The target is a SnoaL-like domain-containing protein from Actinomycetes.

Target sequence: MTDQTDRQDISDVLVRYATGIDRRDWPLFRTVFTDDCELDYGEIGTWHGVDAVVDFMVSAHEMAGHTLHRITNQAIDAHGDTATARAYVDALIMAPDNTSGVNAVGFYDDEFVRTDAGWRIRRRRFTTVLVRTVRP

Starting nanobody, numbered sequentially along the chain: QLQLVESGGGLVQAGGSLRLSCTASGSTSAMGWFRQGPGKEREFVAVIYLYIGEIYYVDSVKGRFTISRDNAKNTLYLQMNSLKSEDTAVYYCAAVGKYDGRSKLYWGKGTRVTVSS

This is the structural model for those sequences.
Amino acid sequence: MTDQTDRQDISDVLVRYATGIDRRDWPLFRTVFTDDCELDYGEIGTWHGVDAVVDFMVSAHEMAGHTLHRITNQAIDAHGDTATARAYVDALIMAPDNTSGVNAVGFYDDEFVRTDAGWRIRRRRFTTVLVRTVRP
Amino acid sequence: QLQLVESGGGLVQAGGSLRLSCTASGSTSAMGWFRQGPGKEREFVAVIYLYIGEIYYVDSVKGRFTISRDNAKNTLYLQMNSLKSEDTAVYYCAAVGKYDGRSKLYWGKGTRVTVSS
């Protein structure tokens, strides 16, 4: 189990992603990614650099009601100072009054690098499986 | 800082219409209308998320109110039709914007709407 610590640390980065967004803790959220990261969210958009990623996430969540990002089924493959991971994301993003919202479900395919500050995501692809309206 | 200036409030009889406007001093990525009635907490009315194109309304205004935006003028509108006395409130514009290098939520000063029966 020589890579067990790396797997746990990478899993913690994925959880920190969700924690940062759902608490609107944008300084914490920034620590998930490298400065030069690339995110490809398909038709939603593509972003280069952590500043662009944070700006997008603020725009999508700051006015929302409750949000809940679940990052599950984490398949992590670490080799030295790089890693890949696939995870499922199941996100609820509620309207400001928390009575309706959006449920987005899909996959993250992530490339990680080990930095002086720990593991960080350098590249992410989000593949949408389902986006649906949630109503009472 | 991003400035939001509302206009269009006033006194109107029940069943009437008003159009509220909110002009932003810079670029925005999400905008919305909130209202605060006498003795009540501020409540959500309508929101538009410009990146994903989603629009939400509180149930009590669906079919009567329409949110829209003129991107060229950085102006958000709220068309209010079939007004009821319970629509009486101060209406606030809110926006998520990047101004002076920071993305955050901004609020206008509000515009008063009074619906008389």
């Amino acid at each position: 189990m020589t890579d067990q610590t790396d797997r746990q640390d990478i899993s913690d980065v994925l959880v920190r992603y969700a924690t940062g967004i759902d608490r609107r803790d944008w300084p914490l959220f920034r620590t998930v990614f490298t400065d030069d990261c690339e995110l490809d969210y398909g038709e939603i958009g593509t972003w280069h650099g952590v500043d662009a990623v944070v700006d997008f996430m603020v725009s999508a969540h700051e006015m929302a009601g409750h949000t809940l990002h679940r990052i599950t089924n984490q398949a992590i493959d670490a080799h030295g100072d790089t890693a890949t991971a696939r995870a499922y994301v199941d996100a609820l993003i509620m309207a400001p009054d928390n009575t309706s919202g959006v449920n987005a479900v899909g996959f993250y395919d992530d490339e990680f690098v080990r930095t002086d500050a720990g593991w960080r995501i350098r590249r992410r692809r989000f593949t949408t499986v389902l986006v649906r309206t949630v109503r009472p | 800082q991003l400035q939001l200036v509302e206009s269009g409030g006033g006194l109107v009889q029940a069943g009437g219409s008003l159009r509220l406007s909110c002009t932003a001093s810079g670029s925005t990525s999400a905008m919305g209308w909130f209202r605060q009635g006498p003795g009540k907490e501020r409540e959500f009315v309508a929101v538009i998320y410009l990146y994903i194109g989603e629009i939400y309304y509180v149930d009590s205004v669906k079919g009567r109110f329409t949110i829209s935006r003129d991107n060229a003028k950085n102006t958000l509108y709220l068309q209010m039709n079939s007004l009821k006395s319970e629509d009486t409130a101060v209406y606030y514009c809110a926006a998520v914007g990047k101004y002076d290098g920071r993305s955050k939520l901004y609020w206008g000063k509000g515009t008063r709407v009074t619906v008389s029966s």

Every structure and every effect on binding described here is predicted by computation, not measured.

## Tyr49 to tryptophan

What does tryptophan in place of the binder's Tyr49 do?

It leaves predicted affinity about the same, so the starting design remains the reference, the best design so far. The tyrosine rests against target Met63. The larger indole keeps that contact, reaches target Ala60 and Ala64, and hydrogen-bonds to the Ala60 backbone. These extra contacts bring no evident benefit.

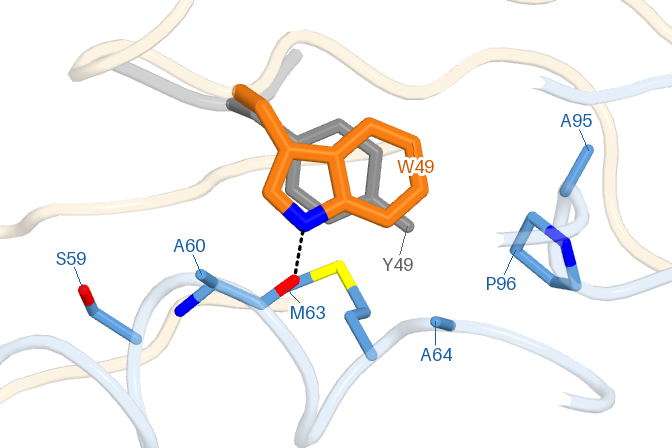
Tryptophan (orange) in place of binder Tyr49 (gray), with target residues including Ala60, Met63 and Ala64 in blue. Only one of the repeated predictions is pictured each time, with dashes for its possible hydrogen bonds; the text goes by what most predictions agree on, which may be fewer bonds.

## Tyr56 to phenylalanine

How does the binder fare with phenylalanine in place of Tyr56?

Predicted affinity is higher, and this variant becomes the reference. The tyrosine lies against target Ala95 and Gly101; without the hydroxyl, the ring also meets Ser100 and Val102. Elsewhere, binder Val96 reaches target Ser59, and the backbone of binder Ser103 hydrogen-bonds to target Asp55. A wholly nonpolar ring may settle better against this patch.

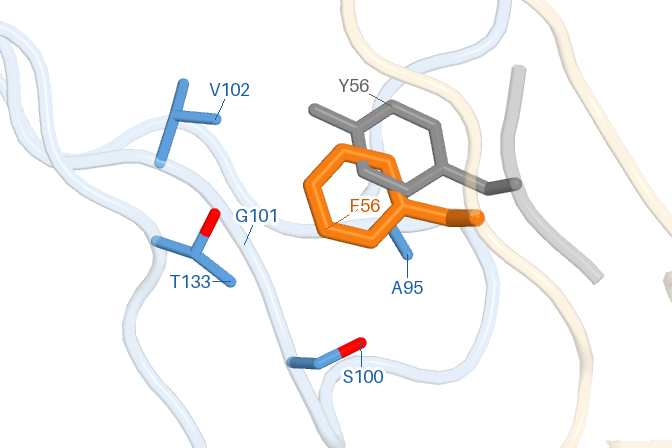
Phenylalanine in place of binder Tyr56, with target Ala95, Ser100, Gly101 and Val102.

## Ala95 to tyrosine

What follows from tyrosine in place of the binder's Ala95?

The variant has lower predicted affinity and is set aside. Either side chain only grazes target Met63. Binder Tyr51 gains a contact with target Ile44, and binder Glu54 a hydrogen bond to target Thr133, so the contacts do not explain the decline.

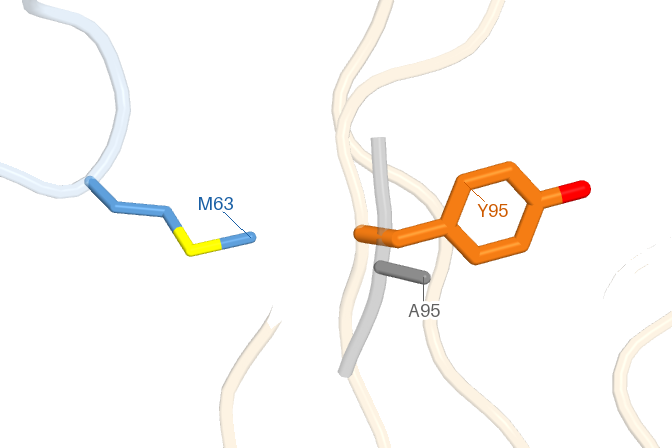
Tyrosine in place of binder Ala95, with target Met63.

## Tyr49 to tryptophan, with Phe56

With Phe56 now in the binder, what does tryptophan in place of Tyr49 do?

Predicted affinity comes out higher, and the reference now carries both edits. Old and new side chains each hydrogen-bond to the backbone of target Met63. But while the tyrosine leans on Met63 alone, the indole spreads across target Ala64, Ile93, Met94, Ala95 and Val102. Binder Ala30 and Val47 take up contact with Met63, with Val47 leaving target Pro96.

The broad ring plausibly suits this nonpolar surface. Since the same edit made no real difference alongside Tyr56, its value depends on what occupies position 56.

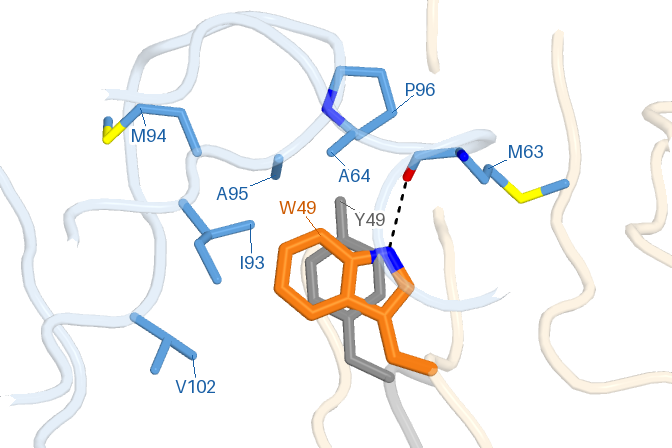
Tryptophan in place of binder Tyr49, with target Met63, Ala64, Ile93, Met94, Ala95 and Val102.

## Phe56 to lysine

What happens with lysine in place of the binder's Phe56?

Predicted affinity is far lower, so phenylalanine stays. Lysine still touches target Ala95 and Gly101 and adds a hydrogen bond to the latter's backbone, but it gives up Ser100 and Val102. Binder Trp49 also loses target Met94 and Ala95 while gaining Ala60. A flexible, charged chain seems a poor substitute for a flat nonpolar ring.

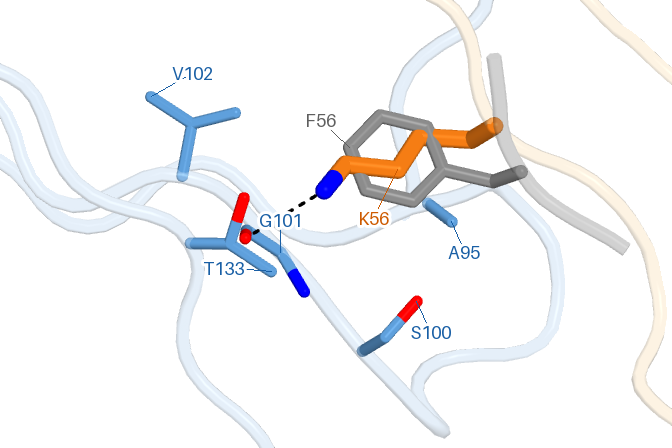
Lysine in place of binder Phe56, with target Ala95, Ser100, Gly101 and Val102.

## Leu105 to valine

What is the effect of valine in place of the binder's Leu105?

The edit gives much lower predicted affinity and is dropped. Leucine sits against target Glu62, whereas the shorter valine only brushes Glu62 and Met63. Binder Ala30, Trp49 and Val96 lose contact with target Met63, Met94 and Glu62, respectively. Leucine's reach may help seat the surrounding interface.

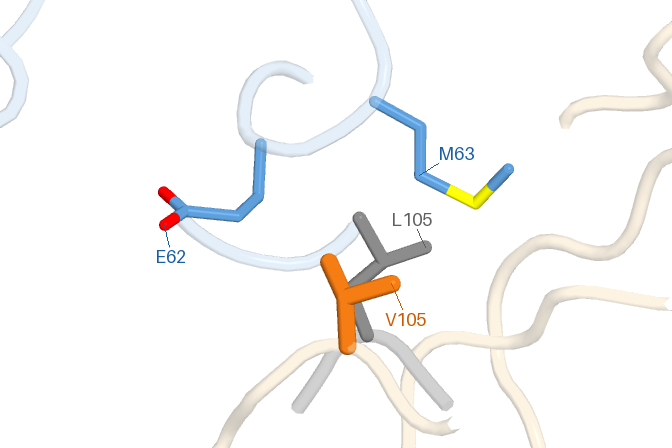
Valine in place of binder Leu105, with target Glu62 and Met63.

## Val96 to lysine

How does lysine in place of the binder's Val96 turn out?

Predicted affinity is far lower, and the reference stands. Valine nestles against target Ser59, Glu62 and Met63. The variant cannot be placed reliably on the target, so its contacts are unknown. Despite the nearby acidic Glu62, a long charged chain may not fit where the compact valine sits.

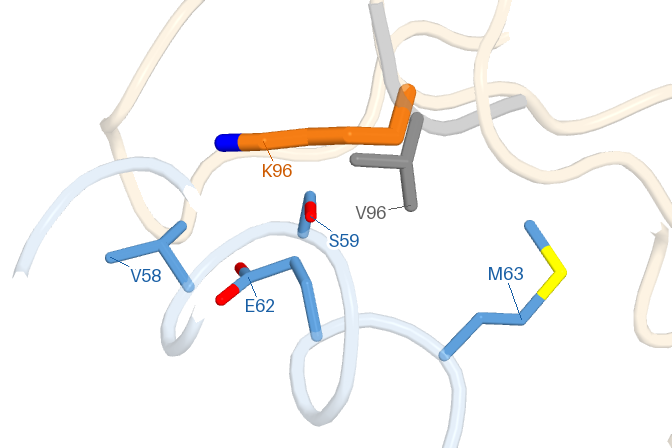
Lysine in place of binder Val96, with the variant laid onto the earlier design's pose beside target Val58, Ser59, Glu62 and Met63.

## Ser103 to lysine

What comes of lysine in place of the binder's Ser103?

The result is lower predicted affinity, so serine is kept. Serine hydrogen-bonds to target Asp55 through both backbone and side chain, and touches Val58 and Ser59. Lysine lies along Asp55 and Val58 and hydrogen-bonds to Ser59, but forms no salt bridge. Losing the bonds to Asp55 is the likely cost: placing opposite charges close together does not ensure that they pair.

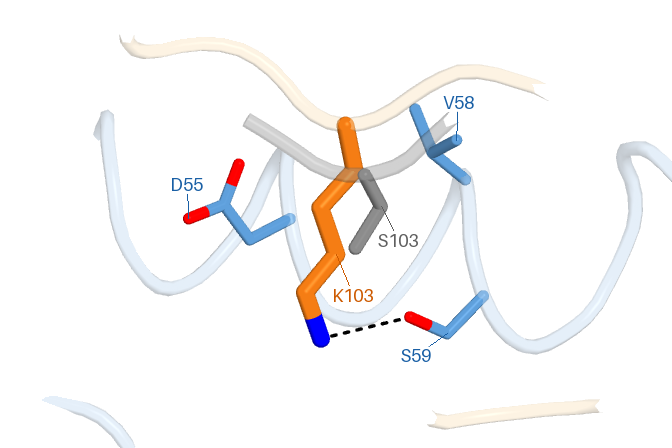
Lysine in place of binder Ser103, with target Asp55, Val58 and Ser59.

## Gly101 to tryptophan

How does a variant with tryptophan in place of the binder's Gly101 compare?

Its predicted affinity is lower, and it is not carried forward. Glycine scarcely meets target Asp55, while the indole reaches target Trp26, Val54 and Val58. Other contacts rearrange: some appear, but binder Trp49, Tyr51 and Val96 lose target Ala95, Ala60 and Ser59, respectively. Accommodating the ring may disturb the established fit.

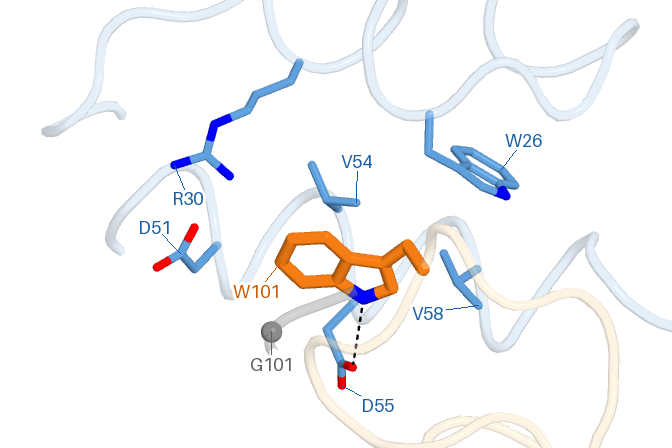
Tryptophan in place of binder Gly101, with the old binder laid onto the new pose beside target Trp26, Val54, Asp55 and Val58.

## Ala95 to methionine

What does methionine in place of the binder's Ala95 do?

Predicted affinity is essentially unchanged, and the reference keeps alanine. Methionine, like alanine and tyrosine, hardly reaches target Met63. This position seems to offer little direct contact, and a flexible chain may be easier to house there than a rigid ring.

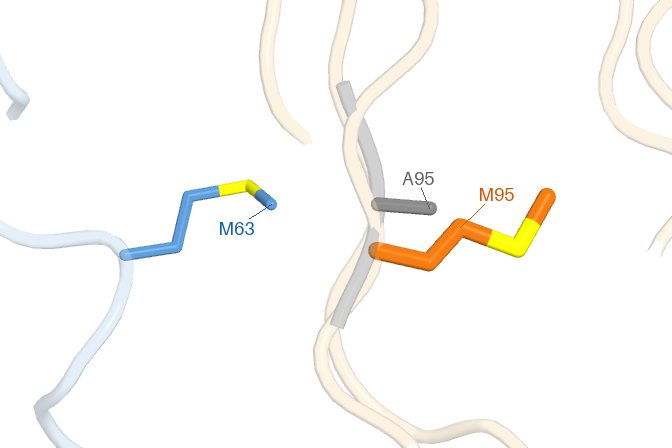
Methionine in place of binder Ala95, with target Met63.

## Ile52 to threonine

What happens with threonine in place of the binder's Ile52?

Predicted affinity is far higher, making this variant the new reference. Isoleucine only skims target Val102, and threonine has no lasting contact with the target. The gains appear next door, where binder Tyr51 now meets target Ile44 and hydrogen-bonds to Ser59. The effect is probably indirect, with the smaller, more polar residue letting the loop present Tyr51 better.

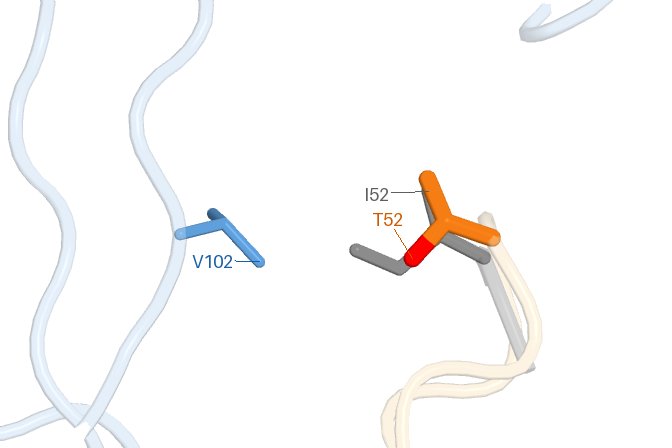
Threonine in place of binder Ile52, with target Val102.

## Gly101 to tyrosine

How does the binder fare with tyrosine in place of its Gly101?

Much lower predicted affinity follows, so glycine remains. Glycine makes only glancing contact with target Asp55, and tyrosine does little more with Asp51 and Asp55. Meanwhile, binder Lys98 loses its salt bridge to Asp55, and binder Tyr51 loses its hydrogen bond to target Ser59 and its contact with Ala60. Together with the tryptophan variant, this suggests that the loop needs glycine's small size or backbone freedom.

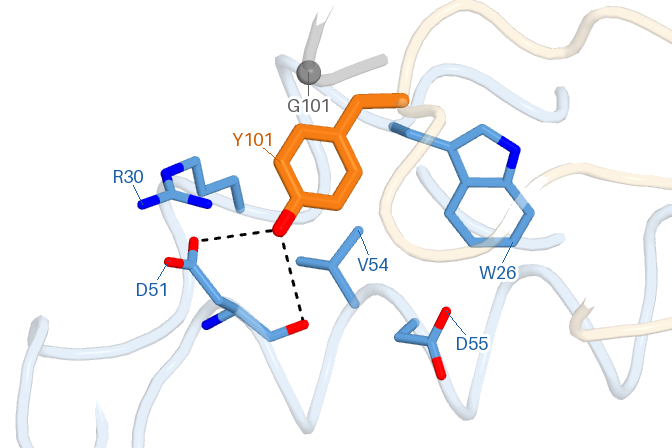
Tyrosine in place of binder Gly101, with the old binder laid onto the new pose beside target residues including Asp51 and Asp55.

## Trp49 to arginine

What follows from arginine in place of the binder's Trp49?

Predicted affinity falls far below that of the reference, which keeps tryptophan. The indole hydrogen-bonds to the target's Met63 backbone and covers Ala64, Ile93, Met94, Ala95 and Val102. Arginine merely brushes target Ala60, Ala64, Ile93 and Met94. Binder Tyr51 also loses target Ile44 and its bond to Ser59. This nonpolar patch probably offers a charged group little in return for shedding water.

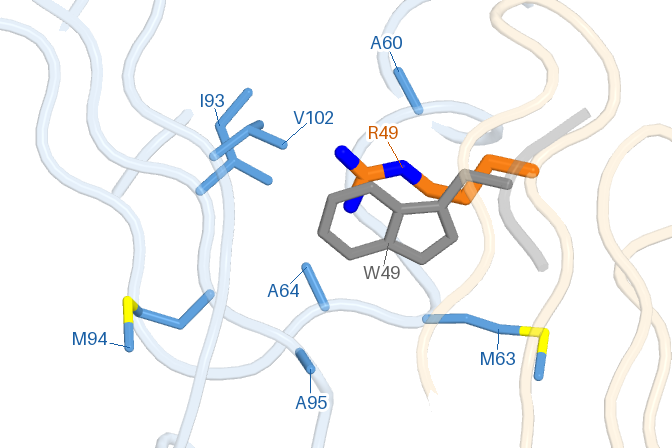
Arginine in place of binder Trp49, with target Met63, Ala64, Ile93, Met94, Ala95 and Val102.

## Ser103 to threonine

What is the effect of threonine in place of the binder's Ser103?

Predicted affinity is lower, and the edit is discarded. Threonine preserves serine's side-chain hydrogen bond to target Asp55 and its contact with Ser59, and adds Val58, but the backbone bond to Asp55 disappears. The lysine variant lacks that bond too, which suggests that it matters. Threonine's extra methyl may nudge the backbone out of position.

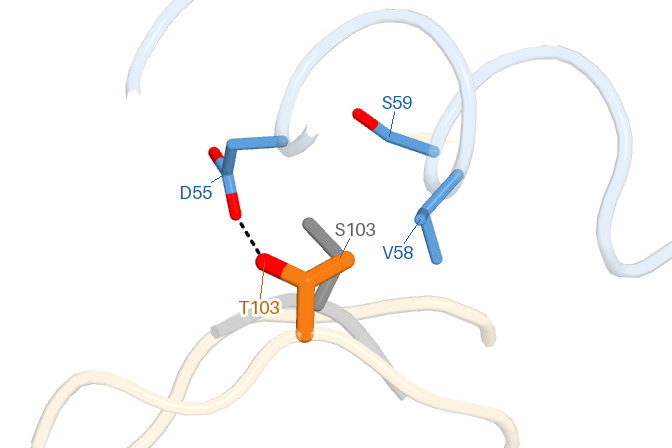
Threonine in place of binder Ser103, with target Asp55, Val58 and Ser59.

## Phe56 to histidine

How does histidine in place of the binder's Phe56 turn out?

This variant has far lower predicted affinity, so the reference holds. Histidine keeps target Ala95, Ser100 and Gly101 and hydrogen-bonds to Ser100, but loses Val102. Binder Ser29 and Trp49 lose their hydrogen bonds to the target backbone at Ser59 and Met63. Tyrosine, lysine and histidine are all more polar than phenylalanine and all miss Val102, so nonpolar contact appears to count for more here than an added hydrogen bond.

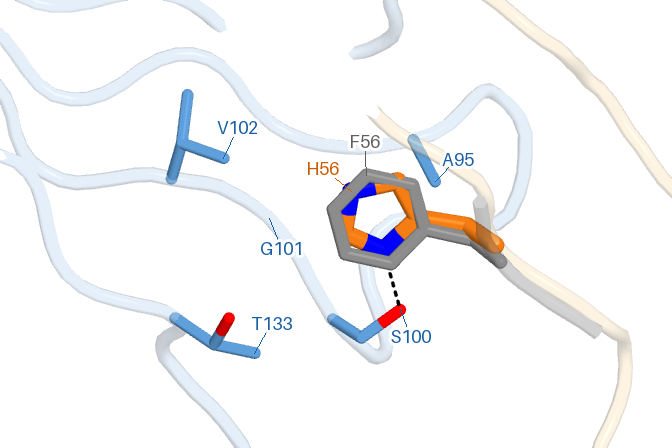
Histidine in place of binder Phe56, with target Ala95, Ser100, Gly101 and Val102.

## What the predictions favor

The best design overall has tryptophan in place of Tyr49, threonine in place of Ile52 and phenylalanine in place of Tyr56. Its predicted affinity is far higher than that of the starting design, and its interface is modelled with confidence.

Final sequence: QLQLVESGGGLVQAGGSLRLSCTASGSTSAMGWFRQGPGKEREFVAVIWLYTGEIFYVDSVKGRFTISRDNAKNTLYLQMNSLKSEDTAVYYCAAVGKYDGRSKLYWGKGTRVTVSS

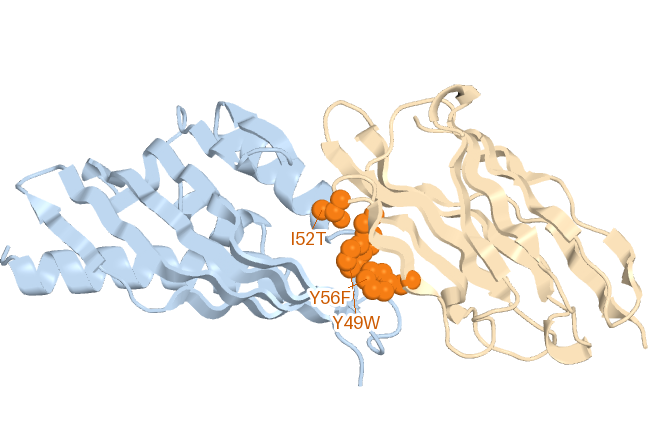
The whole final complex, with the target pale blue, the binder pale orange and the side chains that differ from the start as orange spheres.

The predictions favor broad, largely nonpolar rings over the target surface around Ala95 and Val102: phenylalanine at binder position 56 and, alongside it, tryptophan at 49. Against the target's Ser59, Glu62 and Met63, they favor a compact valine at binder position 96, with leucine at 105 to reach Glu62. Binder Tyr51 covers target Ile44, Phe56, Ser59 and Ala60, apparently helped by threonine at 52. Target Asp55 provides the polar anchor, taking a salt bridge from binder Lys98 and both backbone and side-chain hydrogen bonds from binder Ser103.

In the binder, the predictions disfavor positive charge at 49, 56, 96 or 103, polar rings at 56, a shorter chain at 105, threonine at 103, tyrosine at 95, and large aromatics in place of Gly101. New contacts tend not to pay when they come at the expense of the aromatic packing or the bonds to target Asp55.